# Editing a nanobody against a glutaredoxin family protein

The target was a glutaredoxin family protein from Burkholderiaceae, or possibly one domain of it.

Target sequence: MKNAAAAAAPLLTLYSRAWCHLCEEMLTELEPLVRAFGARVEVVDVDADPALVECYDELVPVLVYEGVELSRYRLDAERVRAALATRAA

Starting nanobody, numbered sequentially along the chain: QVQLVESGGGSVQAGGSLRLSCAASGSVDSIRAMGWYRQAPGKQRELVAAINRYGHTYYADFVKGRFTISRDNAKNTVYLQMNSLKPEDTAVYYCKALELVYTPYIRFENYWGQGTQVTVSS

Computed backbone of the complex, before any changes:
């Protein structure tokens, strides 16, 4: 008896930049947390898309899940756990 | 895995120029950015310049205007053109690459070259 389909596992999006110390720190802290819930992380480089640059300029890192910002600059682990636990429930 | 090979270091007189090269091999498609750090004896390693895969550049304040970083995507090579060199630019220069790795889990990985000596005489 398996919880939610692993192939459609929850996906969190981390908006980031290269040479961004906070972005590296957030991913390092985030990955083991979301893996414990069977979720995945996609890293998006805002510099790949002028629209993302306009939207996120100096605001990276930003963590988004299902259209909702869960963290900015520093990981809010409680909010991430809550969001992932609610989906599993 | 990414391997980095630097070249182009050497000795020059103050006011002179050098061009450093760093060629990447291995999992080059996963490299998000490359750049140069330097370390003088007894000092901490410090960022000099960087360029991401989209051509956006970053320069430390102390070298802005004198150094130019560029990239040849076909050769997976970055260059640092260093002009108007000063004795305080004397250091070992290290190439660095930032890789985004997905397997076995998503993470950033940093890879370093062996370093190349730059010596600027008065």
């Amino acid at each position: 008896m398996k919880n939610a389909a692993a192939a459609a596992a929850p996906l969190l999006t981390l908006y980031s930049r290269a040479w961004c110390h906070l972005c590296e720190e957030m991913l390092t802290e985030l990955e083991p947390l979301v893996r414990a819930f069977g979720a995945r992380v996609e890293v998006v480089d805002v510099d790949a898309d002028p629209a993302l640059v306009e939207c996120y300029d100096e605001l990276v890192p930003v963590l988004v899940y299902e259209g909702v910002e869960l963290s900015r600059y520093r990981l809010d682990a409680e909010r991430v756990r809550a969001a992932l636990a609610t989906r599993a429930a | 895995q990414v391997q980095l090979v630097e070249s182009g270091g050497g000795s020059v007189q103050a006011g002179g120029s050098l061009r450093l090269s760093c060629a990447a091999s291995g999992s080059v498609d996963s490299i998000r950015a490359m750049g140069w750090y330097r370390q003088a004896p007894g000092k901490q390693r410090e960022l000099v310049a960087a360029i991401n895969r989209y051509g956006h550049t970053y320069y430390a304040d102390f070298v802005k205007g004198r150094f130019t970083i560029s990239r040849d995507n076909a050769k997976n090579t970055v260059y640092l053109q260093m002009n108007s060199l000063k004795p305080e630019d004397t250091a070992v220069y290290y190439c660095k690459a930032l890789e985004l790795v997905y397997t076995p889990y998503i993470r950033f990985e940093n890879y370093w070259g062996q370093g190349t000596q730059v010596t600027v005489s008065s």

All structures and outcomes here were computed, and none was confirmed by experiment.

## The CDR3 and CDR2 loops

Step 1 made three edits in the binder's CDR3: L to F at position 100, Y to H at 102, and I to V at 106. L100 had rested on target V43, Y102 had grazed it, and I106 had lain against target L27, E31, V41 and V43. In silico, these edits lowered affinity sharply, so the starting design remained the parent. The binder could not be placed reliably, leaving no contacts to explain the loss.

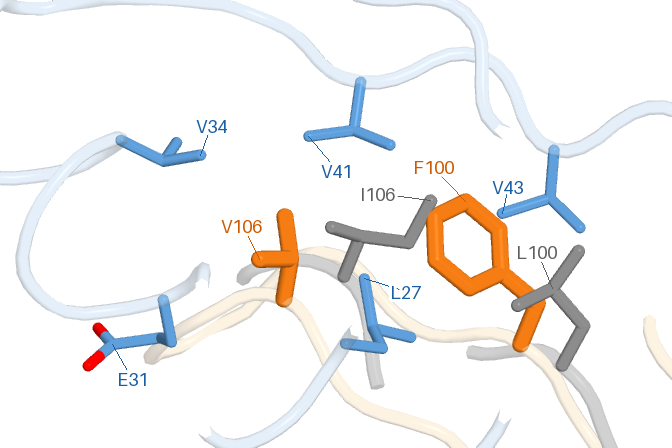
I to V at 106 and L to F at 100 near target L27, V41 and V43, with old side chains gray, new ones orange and target residues blue. In every panel, a dashed line is a polar contact in that particular model; the text counts only contacts that most of the models share.

Step 2 changed Y to S at position 54 in CDR2 and L to N at 98 in CDR3. Y54 had covered target D45, D47 and A48, and L98 had touched target A18. Introducing the pair gave no real shift in predicted binding, and the parent stayed. S54 touched A48 and hydrogen-bonded to the D47 backbone, perhaps offsetting the contacts that binder R32 and N52 lost with D45 and D47. N98 only brushed target E24.

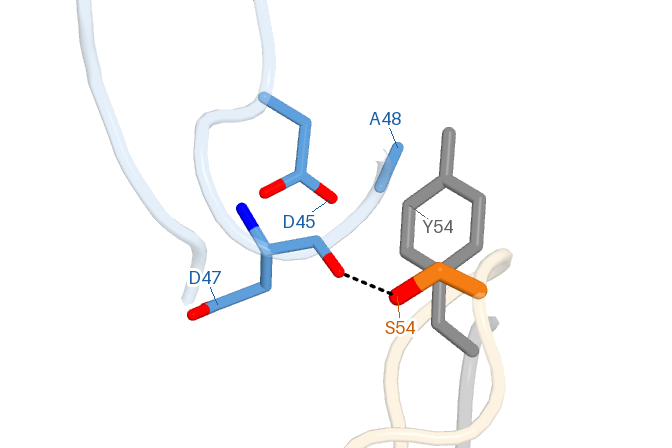
Y to S at 54 beside target D45, D47 and A48.

Step 3 changed H to R at position 56 and N to H at 110. H56 had leaned on target D47, while N110 had scarcely reached target E24. With these edits made, binding was predicted to improve, and this design became the parent. R56 formed salt bridges with target D47 and D57, and H110 hydrogen-bonded to E24. Binder Y102 also gained a hydrogen bond to the target's V43 backbone, and binder L47 met target W19. Together these gains probably outweighed placing R56 beside the positive target R17 and losing binder R32's salt bridge to target D45.

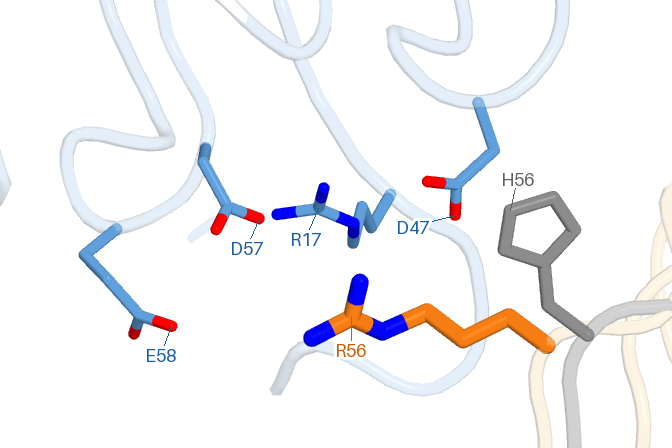
H to R at 56 among target R17, D47 and D57.

Step 4 changed Y to F at both positions 54 and 102. Y54 had lain over target D45, D47 and A48, and Y102 had bonded to the V43 backbone. Predicted affinity: much worse, and the parent was kept. F54 preserved its contacts, but F102 had no stable partner and binder I106 left target V41. Phenylalanine lacks tyrosine's hydroxyl, so the lost bond at 102 was the likelier cause, though neither edit was tested alone.

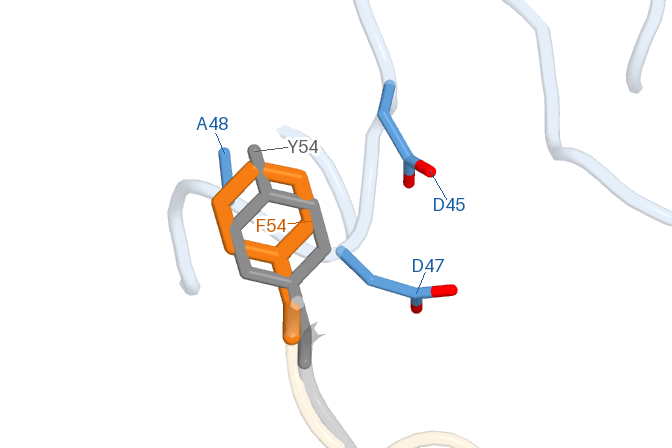
Y to F at 54 against target D45, D47 and A48.

Step 5 changed R to K at position 32 in CDR1, N to D at 52, and Y to F at 105. R32 had grazed target A18, N52 had hydrogen-bonded to target D47, and Y105 had touched target E31. In silico, affinity fell steeply, and the edits were dropped. No dependable complex emerged, so repulsion between the new aspartate and D47 was only a guess.

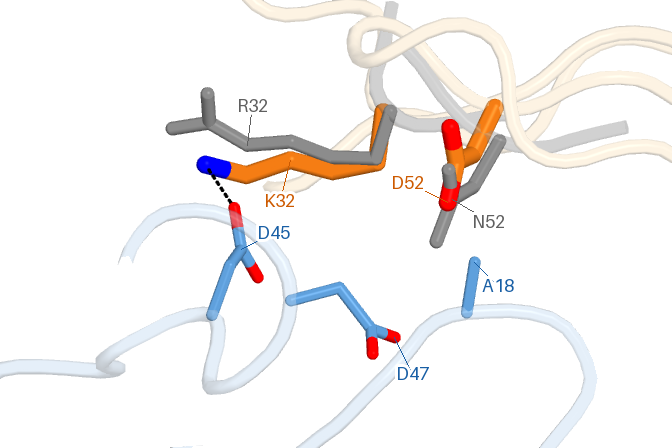
N to D at 52 and R to K at 32 near target A18, D45 and D47.

## CDR3 along the target's helix and strand

Step 6 changed L to V at position 98 and I to P at 106. L98 had touched target A18 and W19, and I106 had spanned target L27 and E31 on a helix and V41 and V43 on a strand. Introducing both gave an improvement in predicted binding, and a new parent. V98 kept W19, and P106 kept L27 and V41. Next door, binder Y105 now lay against L27 and hydrogen-bonded to the backbones of L27 and E31. Proline restricts a loop's shape and may have helped seat its neighbor.

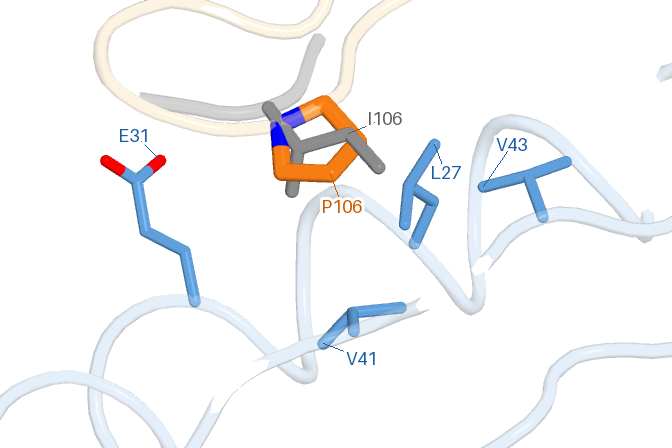
I to P at 106 facing target L27, E31, V41 and V43.

Step 7 changed Y to F at position 102, Y to L at 105, and P to L at 106. The tyrosines had bonded to the target backbone at V43, L27 and E31, and P106 had touched L27 and V41. Were these edits made, binding would be expected to suffer badly, so the parent stood. The model found no convincing arrangement, plausibly because none of the new side chains could form those hydrogen bonds.

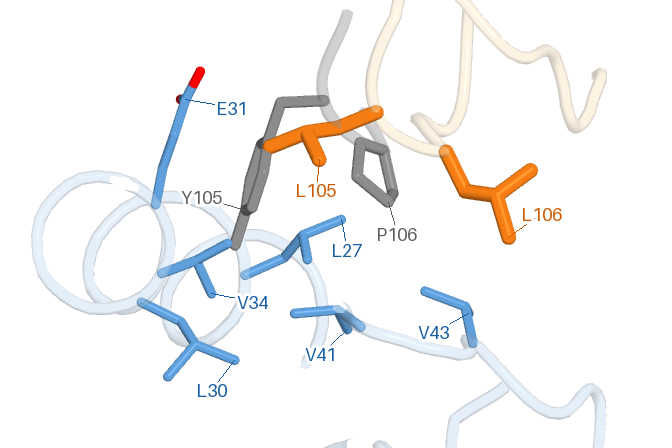
Y to L at 105 and P to L at 106 near target L27, E31, V34 and V41.

Step 8 changed Y to R at position 102, P to G at 104, and F to Y at 108. Y102 had held the V43 backbone, P104 had lacked a lasting contact, and F108 had sat on target A18, E24 and L27. Predicted affinity: improved, and all three edits passed into the parent. R102 kept the backbone bond, G104 stayed free, and binder P106 slipped off L27. Y108 retained the ring's contacts and added a hydrogen bond to target S16, a plausible but unisolated source of the gain.

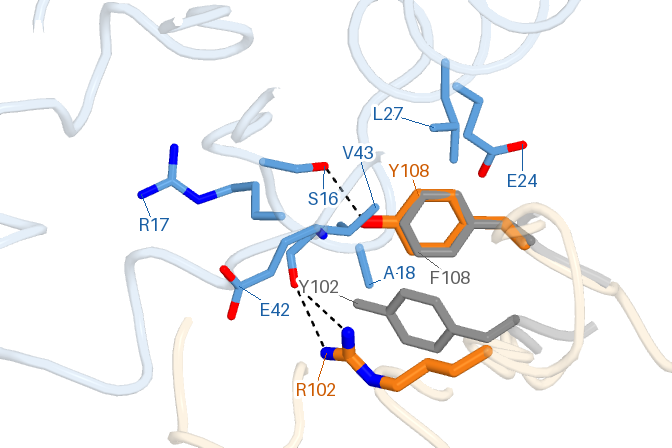
F to Y at 108 and Y to R at 102 with target S16, E24, L27 and V43.

Step 9 changed A to S at position 50 and Y to N at 105. A50 had touched target W19, while Y105, besides its backbone bonds, had nestled among target L27, E31, V34 and V41. In silico, the pair lowered affinity and was discarded. S50 still met W19, but N105 only skimmed E31 and V34. Asparagine was probably too short to replace the ring and its hydroxyl.

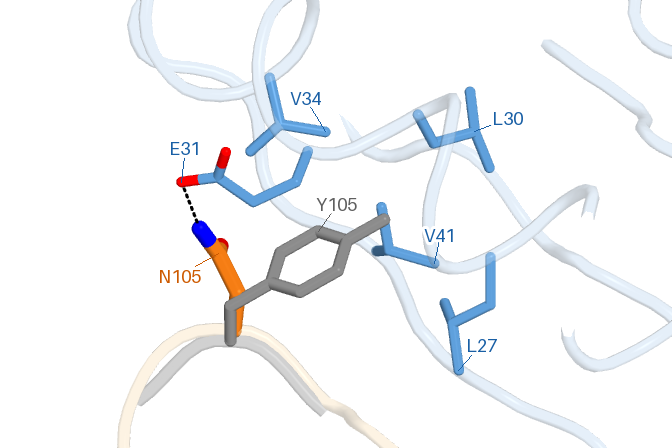
Y to N at 105 beside target L27, E31, V34 and V41.

Step 10 changed A to R at position 33 and Y to S at 105. A33 had rested on target W19, and Y105 had gripped the helix. Introducing these brought a large decline in predicted binding, and the parent remained. The binder's placement was uncertain, but crowding at W19 or an emptied site at 105 could have contributed.

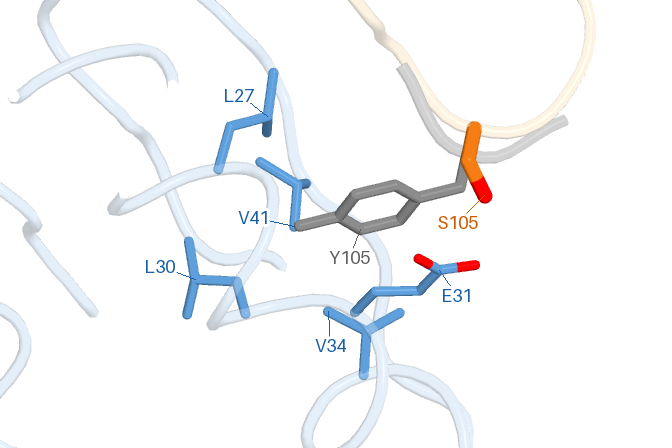
Y to S at 105 near target L27, E31 and V34.

Step 11 changed R to K at position 32, L to F at 100, and R to F at 107. L100 had sat on target V43, whereas R32 had only brushed target A18 and D45, and R107 target L27. With these edits made, binding was predicted to be severely compromised, and none was kept. There was no trustworthy structure to show why.

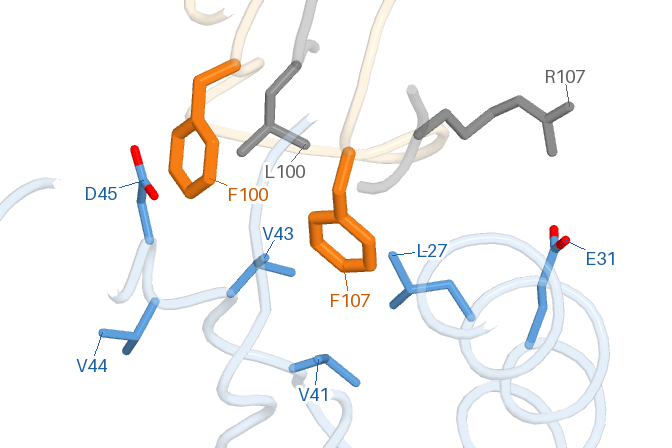
R to F at 107 and L to F at 100 near target L27, V43 and D45.

Step 12 changed L to V at position 100, which had touched target V43, and Y to F at 108, which had bonded to target S16. Predicted affinity: worsened, leaving the parent in place. The shorter V100 no longer reached V43 consistently, and F108 kept target E24 and L27 but lost S16 and A18. Either loss could have mattered.

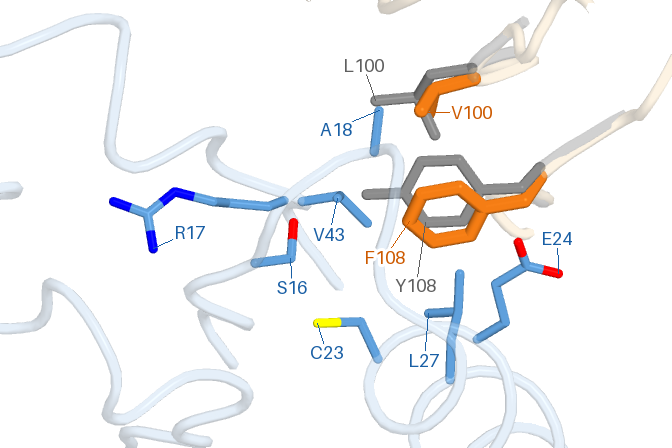
Y to F at 108 and L to V at 100 with target S16, A18, E24 and V43.

## Around target W19, D45 and D47

Step 13 changed A to V at position 33 and R to E at 102. A33 had touched W19, and R102 had bonded to the target's V43 backbone. In silico, affinity dropped, and the parent stayed. V33 kept W19 and added target A18, but E102 had no settled contact and binder R56 left target R17. Glutamate cannot donate a hydrogen bond as tyrosine and arginine can, which may explain the decline.

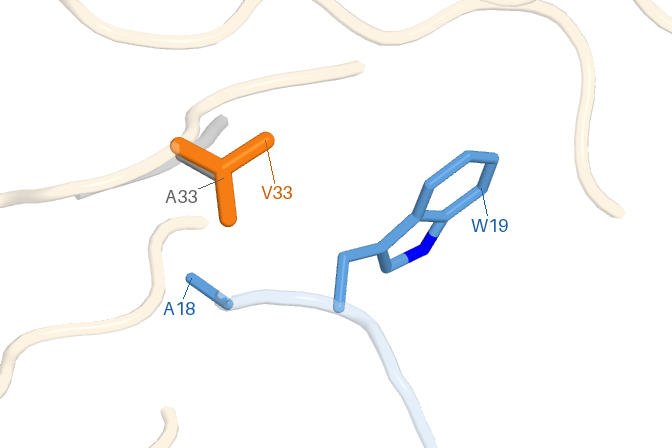
A to V at 33 beside target A18 and W19.

Step 14 changed Y to D at position 54, which had covered target D45, D47 and A48, and R to G at 102, which had held V43. Introducing them gave a decline in predicted binding, so neither was retained. D54 put a negative charge near D45, and G102 lost the backbone bond. Binder G104 and Y105 found new backbone bonds to target V41 and T28, apparently too little compensation, particularly as Y105 lost its bond to target E31.

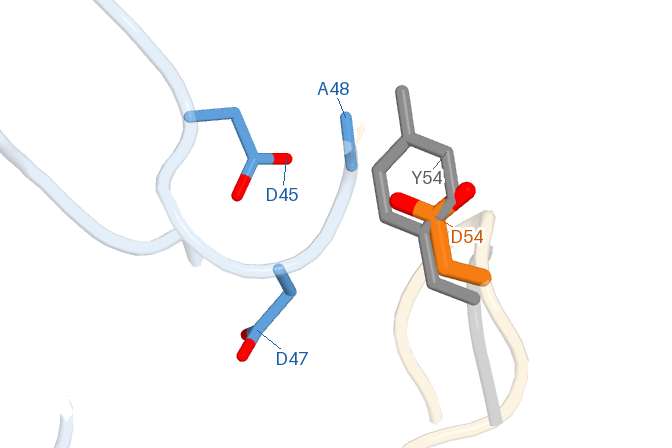
Y to D at 54 beside target D45, D47 and A48.

Step 15 changed A to G at position 33, which had touched W19, and N to T at 52, which had bonded to D47. Were both edits made, binding would be expected to stay about the same, and the parent was retained. Both new residues made only glancing contacts. Binder Y37 traded packing against W19 for a hydrogen bond to it, perhaps compensating, while binder L47 and K96 lost touch with that ring.

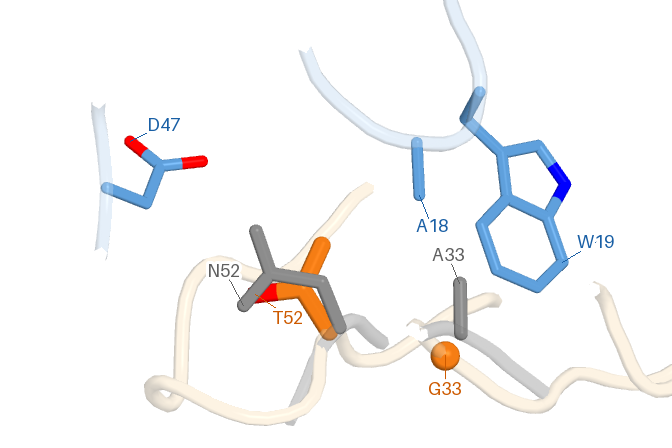
A to G at 33 and N to T at 52 near target A18, W19 and D47.

Step 16 changed R to Y at position 32 and Y to P at 54. R32 had grazed target A18 and D45, and Y54 had covered target D45, D47 and A48. Predicted affinity: greatly worsened, and the parent stood. Y32 lay against target R17, A18 and D45, while P54 lost D45, binder K96 lost W19, and binder Y108 lost A18. These mixed changes did not explain so large a fall.

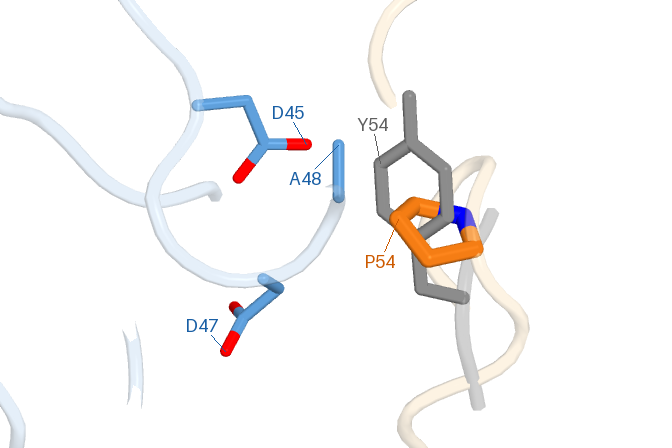
Y to P at 54 near target D45, D47 and A48.

## The whole interface

The best design came from step 8 and was predicted to bind far better than the start. It carried H to R at 56, L to V at 98, Y to R at 102, P to G at 104, I to P at 106, F to Y at 108, and N to H at 110.

Final sequence: QVQLVESGGGSVQAGGSLRLSCAASGSVDSIRAMGWYRQAPGKQRELVAAINRYGRTYYADFVKGRFTISRDNAKNTVYLQMNSLKPEDTAVYYCKAVELVRTGYPRYEHYWGQGTQVTVSS

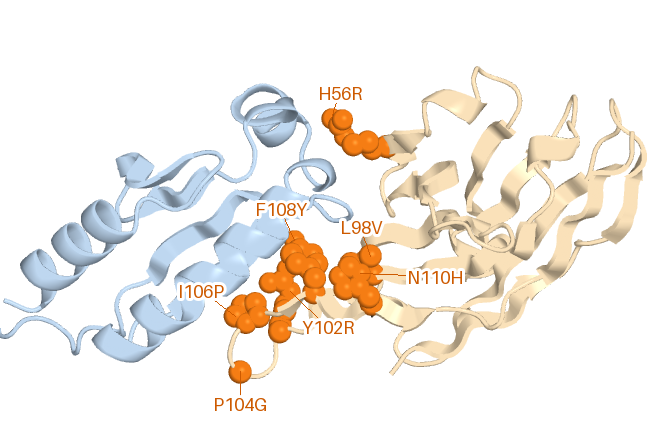
The final complex, with the target pale blue, the binder pale orange and the edited side chains as orange spheres.

Because edits always came in groups, each position's preference remained an inference. The predictions favored a CDR3 that combined packing with hydrogen bonds: tyrosine at 105 against target L27 and E31, proline beside it at 106, and tyrosine at 108 reaching target S16. They also favored leucine at 100 and a long hydrogen-bond donor at 102 for target V43, and histidine at 110 for target E24.

In CDR2, arginine at 56 suited the acidic target D47 and D57, while binder N52 and Y54 each allowed a small, neutral polar replacement. Target W19 was surrounded by binder A33, Y37, L47, A50, Y58, K96 and V98, offering it a largely nonpolar surface. The predictions argued against replacing binder Y105 or L100, removing the donor at 102, enlarging position 33, or putting acidic side chains at 52 or 54 opposite target D45 and D47.